Mutations in a nanobody designed against Stenotrophomonas phosphoglycerate kinase

The target is phosphoglycerate kinase from Stenotrophomonas, possibly a single domain of it: MGLDMFAGKTRKDVVDNTAVPIMEWRKHPDLHGYMQALYASRSGCKDPMKFNKKPLFLSRQDLEDLRQAVLSGQLPKTEGHFFGESLPEEQHFDLIFIDGACRLIDQGWNVFYDSWW

The starting nanobody, numbered sequentially along the chain, is: QVQLVESVGGLVQPGDSLRLSCAASGPYADRYFMAWFRQVPGKEREFVSHISPMGWTDYADSVEGRFTISRDSAKRTVYLQMNTLAPEDTAAYYCAAAVVILLDETPPEGYKSWGQGTLVTVSS

Predicted structure:
């Protein structure tokens, strides 16, 4: 049991069985907390439990904003049951993800974040 | 980056099975998607299968049902079990690793680490 995190791509505006996984994290709660806050700002739903297993589509602007948050150390310090702790090495992988995701969007893909915990 | 070393391939008969392995070394090897590609001389390198860090798998249509990819995180090794081999499976097989999968290219972008390749020959 714990925080499993992934990103995927799809040509559709919904996530179904044609979506393709492109990136995974495990126990990176500060990234998850960032995504939860973004989801809450769009949906109006502030209950973190409602974000579990809910895909969040990321625009190119969302990815640029995330890049700035990662580079400036502004990911929110986040806790949860069995979430673990974000390590400094995660910045490197976050930036690789952001670069790849931006390229996929430029190629006409939709990119989303999802998690289960 | 991770370093990748494939097992020795082989010469087999049609209908035989063969298992390839790929040992990964280097920091954070368990964070990478691991893949097998193959190449017949004079042709482009072709996707065979990949497995994600969490264990999600995908297969090329030509091998689905016959080949199985698997991963042993404790040994930092990925395997390709190849069953019901046919002469068409004769190729150099390559192990590859990526943090992010960008699927539309040959070789696919994102795969920054590659093994040296190992030859599998299925006699006719």
């Amino acid at each position: 049991m714990g925080l499993d995190m992934f990103a995927g791509k799809t040509r559709k505006d919904v996530v179904d069985n044609t979506a393709v996984p492109i990136m995974e994290w495990r126990k990176h709660p500060d990234l998850h907390g960032y995504m939860q806050a973004l989801y809450a700002s769009r949906s109006g739903c502030k209950d973190p439990m409602k974000f579990n297993k809910k895909p969040l589509f990321l625009s190119r602007q969302d990815l640029e904003d995330l890049r700035q948050a990662v580079l400036s150390g502004q990911l929110p310090k986040t806790e949860g049951h069995f979430f673990g702790e974000s390590l400094p090495e995660e910045q490197h992988f976050d930036l690789i993800f952001i670069d790849g995701a931006c390229r996929l969007i430029d190629q006409g893909w939709n990119v989303f974040y999802d998690s289960w915990w | 980056q991770v370093q990748l070393v494939e097992s020795v391939g082989g010469l087999v008969q049609p209908g035989d099975s063969l298992r390839l392995s790929c040992a990964a070394s280097g920091p954070y090897a368990d964070r990478y998607f691991m893949a097998w590609f193959r190449q017949v001389p004079g042709k482009e390198r072709e996707f065979v299968s990949h497995i994600s860090p969490m264990g999600w798998t995908d297969y090329a249509d030509s091998v689905e049902g016959r080949f199985t990819i698997s991963r042993d995180s404790a040994k930092r090794t990925v395997y390709l079990q190849m069953n019901t081999l046919a002469p068409e499976d004769t190729a150099a097989y390559y192990c590859a690793a990526a943090v992010v999968i960008l699927l539309d290219e040959t070789p696919p972008e994102g795969y920054k680490s590659w093994g040296q390749g190992t030859l599998v020959t299925v006699s006719s």

All structures and binding effects described here are computed predictions, not measurements.

1. Tyr28His + Met54Leu + Trp56Arg + Ile101Leu increases predicted affinity over the starting nanobody and becomes the reference, the design on which further mutations are made. In CDR1, His28 keeps contact with target Glu89 and Phe93 but loses the hydrogen bond to Glu89. In CDR2, Leu54 exchanges target Phe6 for Arg26 while retaining Asp4 and Glu24, and residue 56 still only grazes Glu24. In CDR3, Leu101 adds packing to its backbone hydrogen bond with target Ile22. No single mutation can be credited.

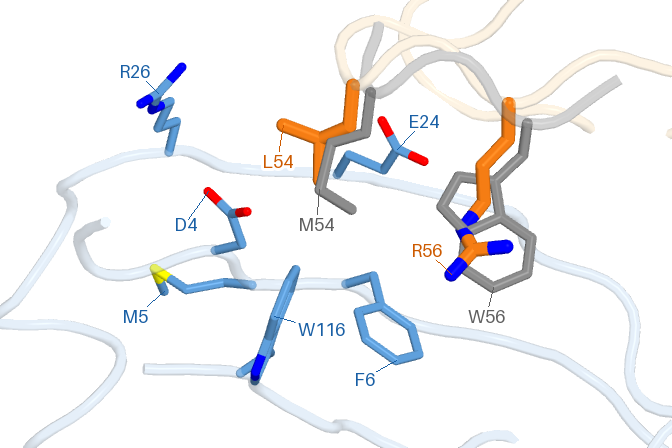
Met54Leu and Trp56Arg near target Asp4, Phe6, Glu24 and Arg26, with old side chains gray, new ones orange and target residues blue. Dashes in these pictures mark polar contacts in a single prediction; the text follows the consensus of the predictions, so the two can differ.

2. With Leu54Glu + Leu101Ile + Leu102Met + Glu109Thr, predicted binding is much weaker, and the reference is kept. The mutant cannot be placed reliably on the target, so its contacts are unknown. In the reference, Leu54 lies against target Asp4 and Glu24, which makes repulsion of the new glutamate one possible cause.

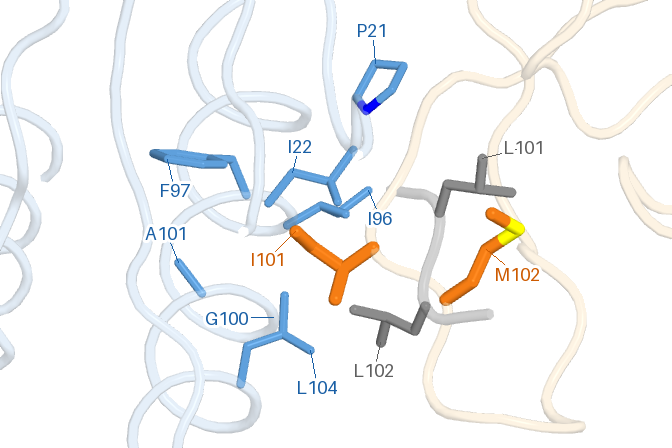
Leu101Ile and Leu102Met with target Ile22, Gly100 and Leu104.

3. Val100Ile strengthens predicted binding and is carried forward. Valine at this CDR3 position touches target Ile96 and Phe97, both in a helix. Isoleucine keeps Ile96, gives up Phe97 and reaches Ile22 and Met23 on a target strand. Its extra carbon probably fills the hydrophobic space between helix and strand more completely.

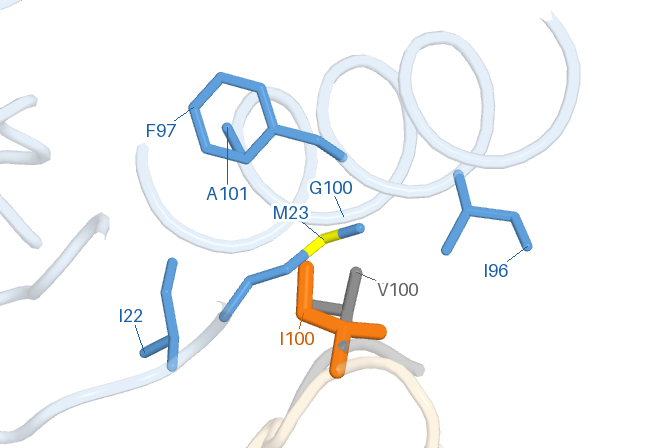
Val100Ile among target Ile22, Met23, Ile96 and Phe97.

4. Predicted affinity decreases with Ser52Leu + Val99Leu, and neither mutation is retained. In CDR2, Ser52 forms a hydrogen bond with target Glu24, whereas leucine only rests against Glu24 and Pro21. Leu99 meets target Phe93 and Ile96 just as valine does. Depriving a carboxylate of its polar partner may outweigh the gains elsewhere, which include a salt bridge from binder Asp104 to target Arg11.

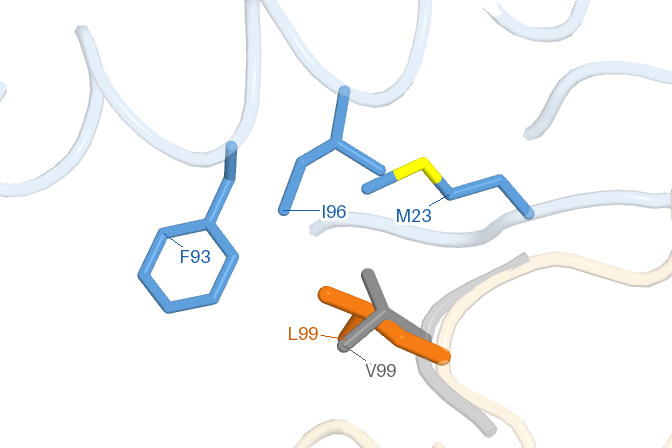
Val99Leu beside target Met23, Phe93 and Ile96.

5. Phe33Leu + Leu101Asp sharply lowers predicted affinity, leaving the reference in place. Phe33 in CDR1 spans target Ile22, Met23 and Glu24, but leucine makes no lasting contact there. Asp101 preserves the backbone hydrogen bond to target Ile22 while setting a charge against that hydrophobic residue. Either change could be costly, and binder Pro53 also loses touch with target Glu24.

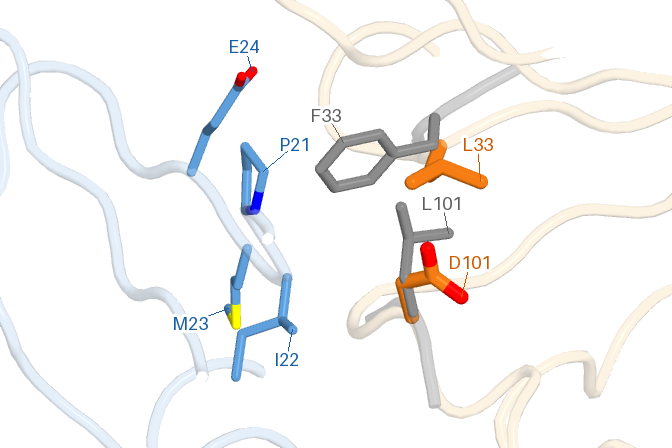
Leu101Asp and Phe33Leu along target Pro21 to Glu24.

6. Phe33Thr alone weakens predicted binding and is discarded. Like leucine, threonine fails to maintain the contacts with target Ile22, Met23 and Glu24. This mutant isolates position 33 and suggests that a large, flat side chain is needed to reach and cover the strand.

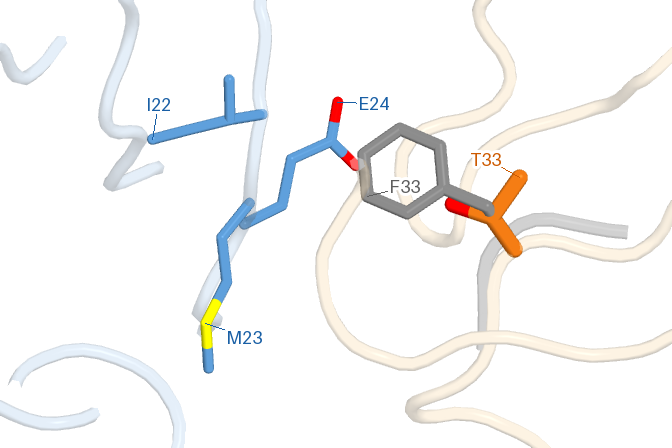
Phe33Thr opposite target Ile22, Met23 and Glu24.

7. For Arg31Phe + Phe33Glu + Val99Leu, predicted affinity falls steeply, and the reference stands. No dependable model of the complex emerges. The mutations remove both the Phe33 ring and the charge with which Arg31, also in CDR1, forms a salt bridge to target Glu90. These are plausible causes, although their effects cannot be separated.

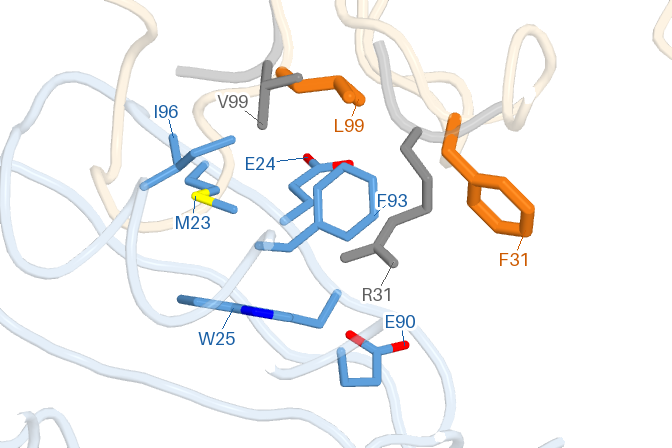
Val99Leu and Arg31Phe near target Glu90, Phe93 and Ile96, with the mutant superimposed on the reference pose.

8. Leu54Phe + Arg56Trp + Leu102Arg + Asp104Leu gives far weaker predicted binding and is set aside. Its position on the target is uncertain, so new contacts offer no explanation. In the reference, Leu102 in CDR3 sits against target Gly100 and Leu104, a nonpolar helical patch that may accommodate arginine poorly.

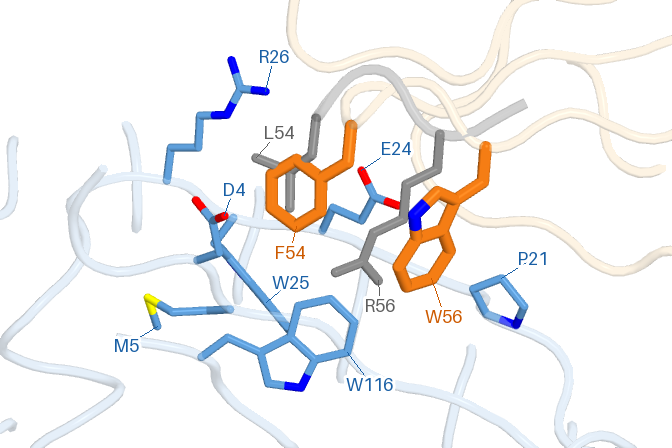
Leu54Phe and Arg56Trp with target Asp4, Pro21, Glu24 and Arg26.

9. Glu105Pro leaves predicted affinity essentially unchanged and is not adopted. Glu105 in CDR3 has no persistent partner, and proline merely brushes target Val20. Binder Asp104 loses its contact with target Trp109, which suggests that this contact contributes little.

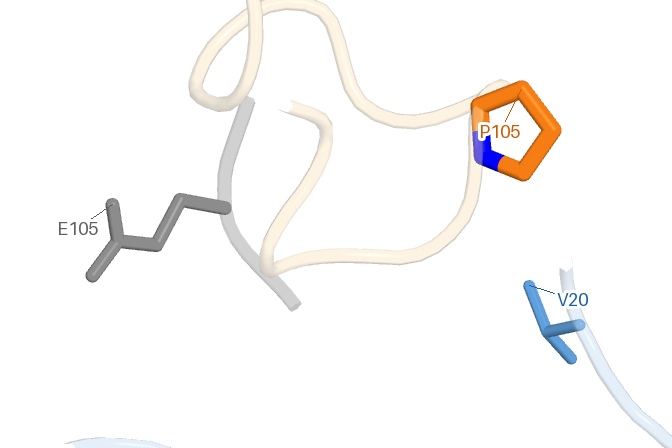
Glu105Pro near target Val20, with the reference binder superimposed on the mutant pose.

10. Predicted binding is weaker for His28Tyr + Leu54Arg + Leu101Ile + Lys112Ala, so the reference is unchanged. Tyr28 and Ile101 restore starting residues without altering the reference contacts, and residue 112 stays off the target. Arg54 gains a salt bridge to target Glu24 but loses contact with target Arg26. Leucine may better suit this patch of mixed charge, though the other mutations could contribute.

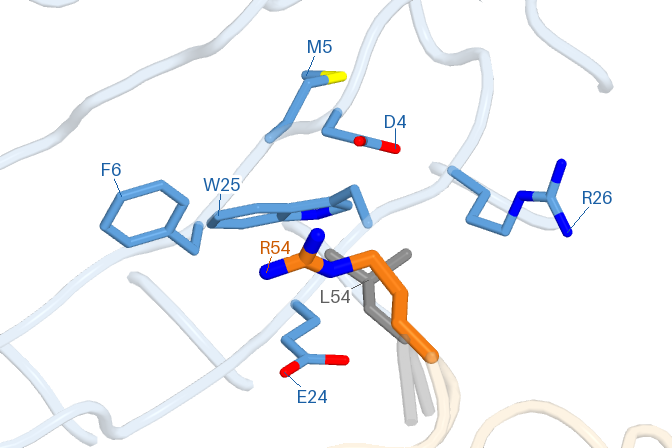
Leu54Arg among target Asp4, Glu24 and Arg26.

11. Gly55Leu + Pro107Asp raises predicted affinity and becomes the reference. Neither position, in CDR2 and CDR3 respectively, engages the target consistently before or after, and binder Asp104 loses its contact with target Trp109. The contacts do not explain the gain. Replacing glycine and proline could alter the shapes the loops prefer.

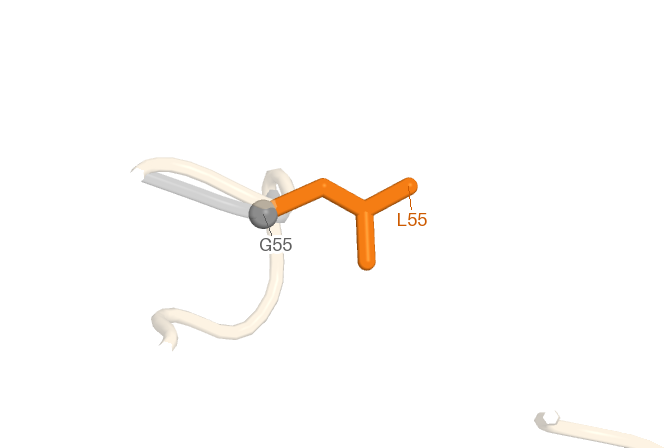
Gly55Leu, with no target residue close enough to be drawn.

12. Pro53Asn + Arg56Phe + Leu102Ile + Asp104Phe causes a large decrease in predicted affinity and is dropped. In the current reference, Arg56 forms a salt bridge with target Glu24; phenylalanine loses it and lies against target Pro21 and Trp116. Asn53 replaces packing against Glu24 with a backbone hydrogen bond, Ile102 keeps the partners of leucine, and Phe104 reaches target Trp109. Binder Leu54 and Val99 also part from target Arg26 and Ile96, respectively. The added aromatic contacts apparently fail to offset these losses.

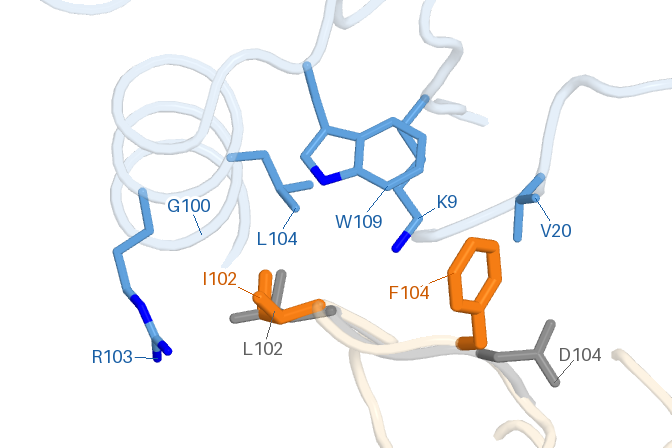
Leu102Ile and Asp104Phe near target Lys9, Gly100, Leu104 and Trp109.

13. With Asp104Gly + Glu109Arg + Lys112Asp, predicted binding is stronger, and all three CDR3 mutations enter the reference. None of the old side chains holds a stable target contact, and among the new residues only Gly104 skims the target, at Val20. The cause is not evident from the interface and may involve loop flexibility or charge distribution.

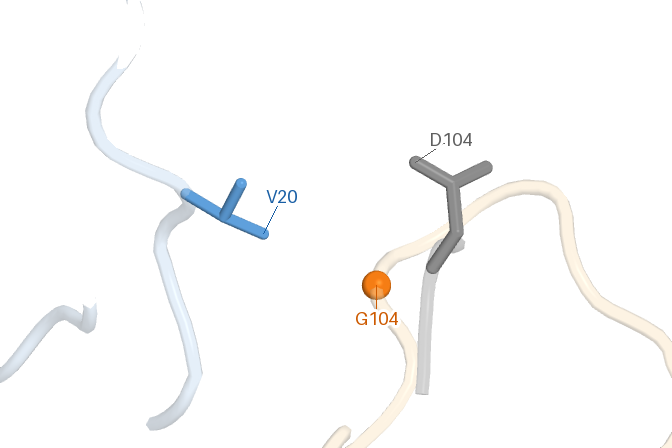
Asp104Gly beside target Val20.

14. Leu54Phe + Leu101Phe + Leu102Gln + Leu103Ala greatly weakens predicted binding and is not kept. The contacts mostly expand and do not account for this: Phe54 adds target Phe6 and Trp25, Phe101 leans on target Ile22, and residue 103 remains marginal. Gln102 forms hydrogen bonds with target Gly100 and Arg103 but leaves target Leu104. Since polar groups must shed water to pair up, these bonds may be a poor exchange for hydrophobic packing.

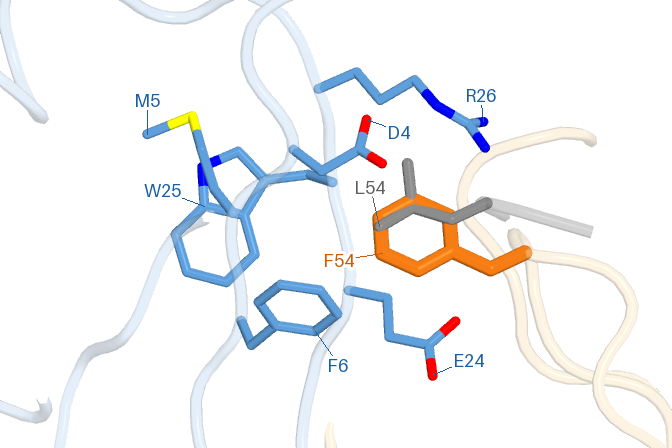
Leu54Phe among target Asp4, Phe6, Glu24, Trp25 and Arg26.

15. Ser52Glu decreases predicted affinity, so serine stays. The hydrogen bond to target Glu24 gives way to a close approach between two negative side chains, which probably repel. Together with the mutant containing Ser52Leu, this points to a preference for a small hydrogen-bond donor here.

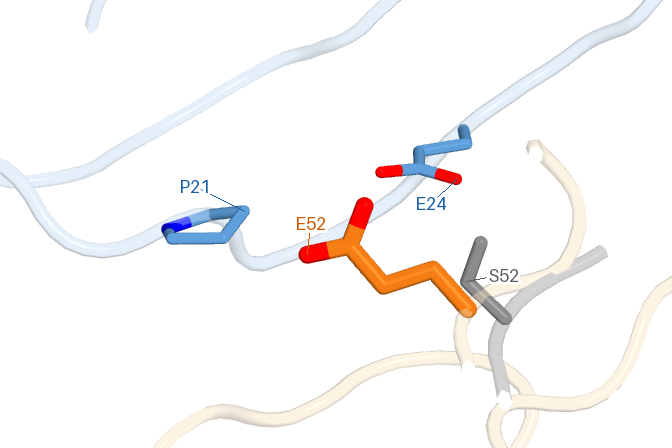
Ser52Glu next to target Pro21 and Glu24.

16. Predicted binding weakens with Pro53Ile + Leu54Phe + Arg56Met + Leu102Tyr, and the reference is retained. Ile53 adds a backbone hydrogen bond to target Glu24, and Phe54 spreads onto target Met5, Phe6 and Trp25. However, Met56 loses the salt bridge to Glu24, and Tyr102 shifts from target Gly100 to Arg103 while keeping Leu104. The missing charge pair or a poorer fit of the larger residues could be responsible.

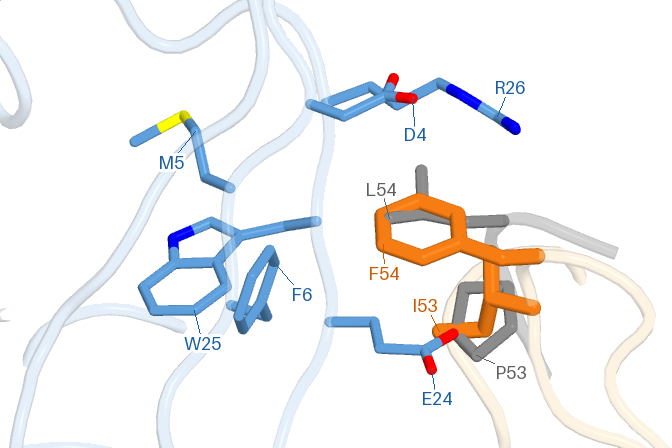
Leu54Phe and Pro53Ile near target Met5, Phe6, Glu24 and Trp25.

17. Arg31Asn + Leu54Asp + Leu101Tyr makes predicted binding much weaker and is rejected. The modelled placement is too uncertain to assign contacts. Asparagine cannot reproduce the salt bridge from Arg31 to target Glu90, and Asp54 would bring a negative charge near target Asp4 and Glu24, as Glu54 would in mutant 2. Both are possible penalties.

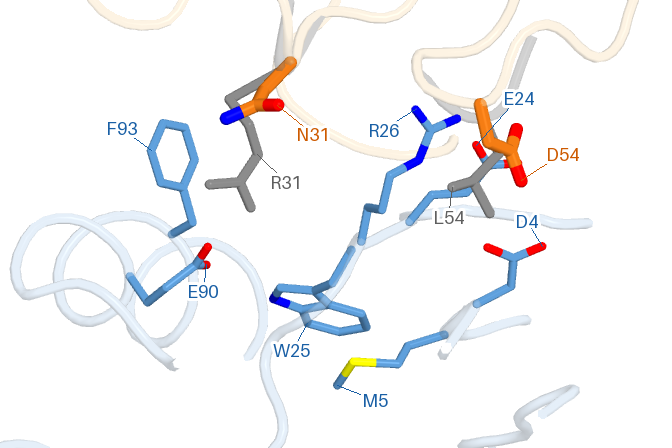
Leu54Asp and Arg31Asn near target Asp4, Glu24 and Glu90, with the mutant superimposed on the reference pose.

The best design overall is mutant 13, which has a confidently modelled interface and far stronger predicted binding than the starting nanobody. It carries Tyr28His + Met54Leu + Gly55Leu + Trp56Arg + Val100Ile + Ile101Leu + Asp104Gly + Pro107Asp + Glu109Arg + Lys112Asp.

Its sequence is: QVQLVESVGGLVQPGDSLRLSCAASGPHADRYFMAWFRQVPGKEREFVSHISPLLRTDYADSVEGRFTISRDSAKRTVYLQMNTLAPEDTAAYYCAAAVILLLGETDPRGYDSWGQGTLVTVSS

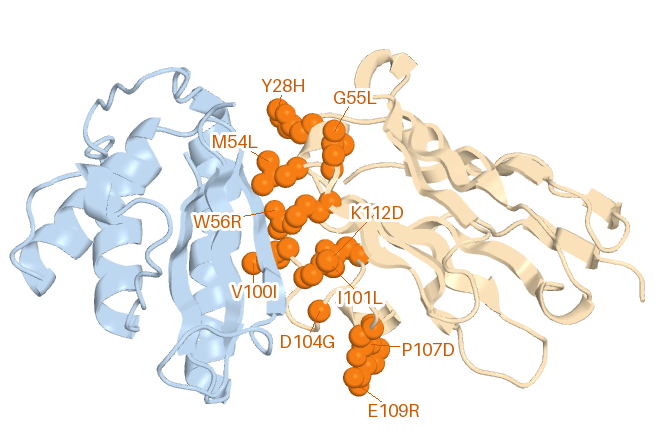
The final complex, with the target pale blue, the binder pale orange and side chains that differ from the start as orange spheres.

The predictions favor a binder that lays hydrophobic side chains across the target strand at Ile22 and Met23 and the helical surface from Phe93 to Leu104. Single mutations give the clearest support, for an aromatic ring at binder position 33 and isoleucine over valine at 100. Binder Val99 and Leu102 complete this surface, while Leu101 pairs its backbone with that of target Ile22.

Around this core, the predictions favor complementary partners for the target's acidic residues. Target Glu24 is met by a small hydrogen-bond donor at binder position 52, arginine at 56 and packing from Pro53 and Leu54. Binder Arg31 pairs with target Glu90, and His28 rests against target Glu89 and Phe93. Apart from Ser52, these preferences rest on contacts and combined mutations and are less certain. Loop positions with little target contact, such as 55, 104, 107, 109 and 112, also offer room for predicted gains.

The predictions disfavor a smaller residue at binder position 33 and an acidic one at 52. More tentatively, they disfavor charged or aromatic residues at 54, removal of the arginines at 31 and 56, and replacement of Leu102. Added bulk that broadens the interface while sacrificing a salt bridge or an existing hydrophobic contact tends to accompany weaker predicted binding.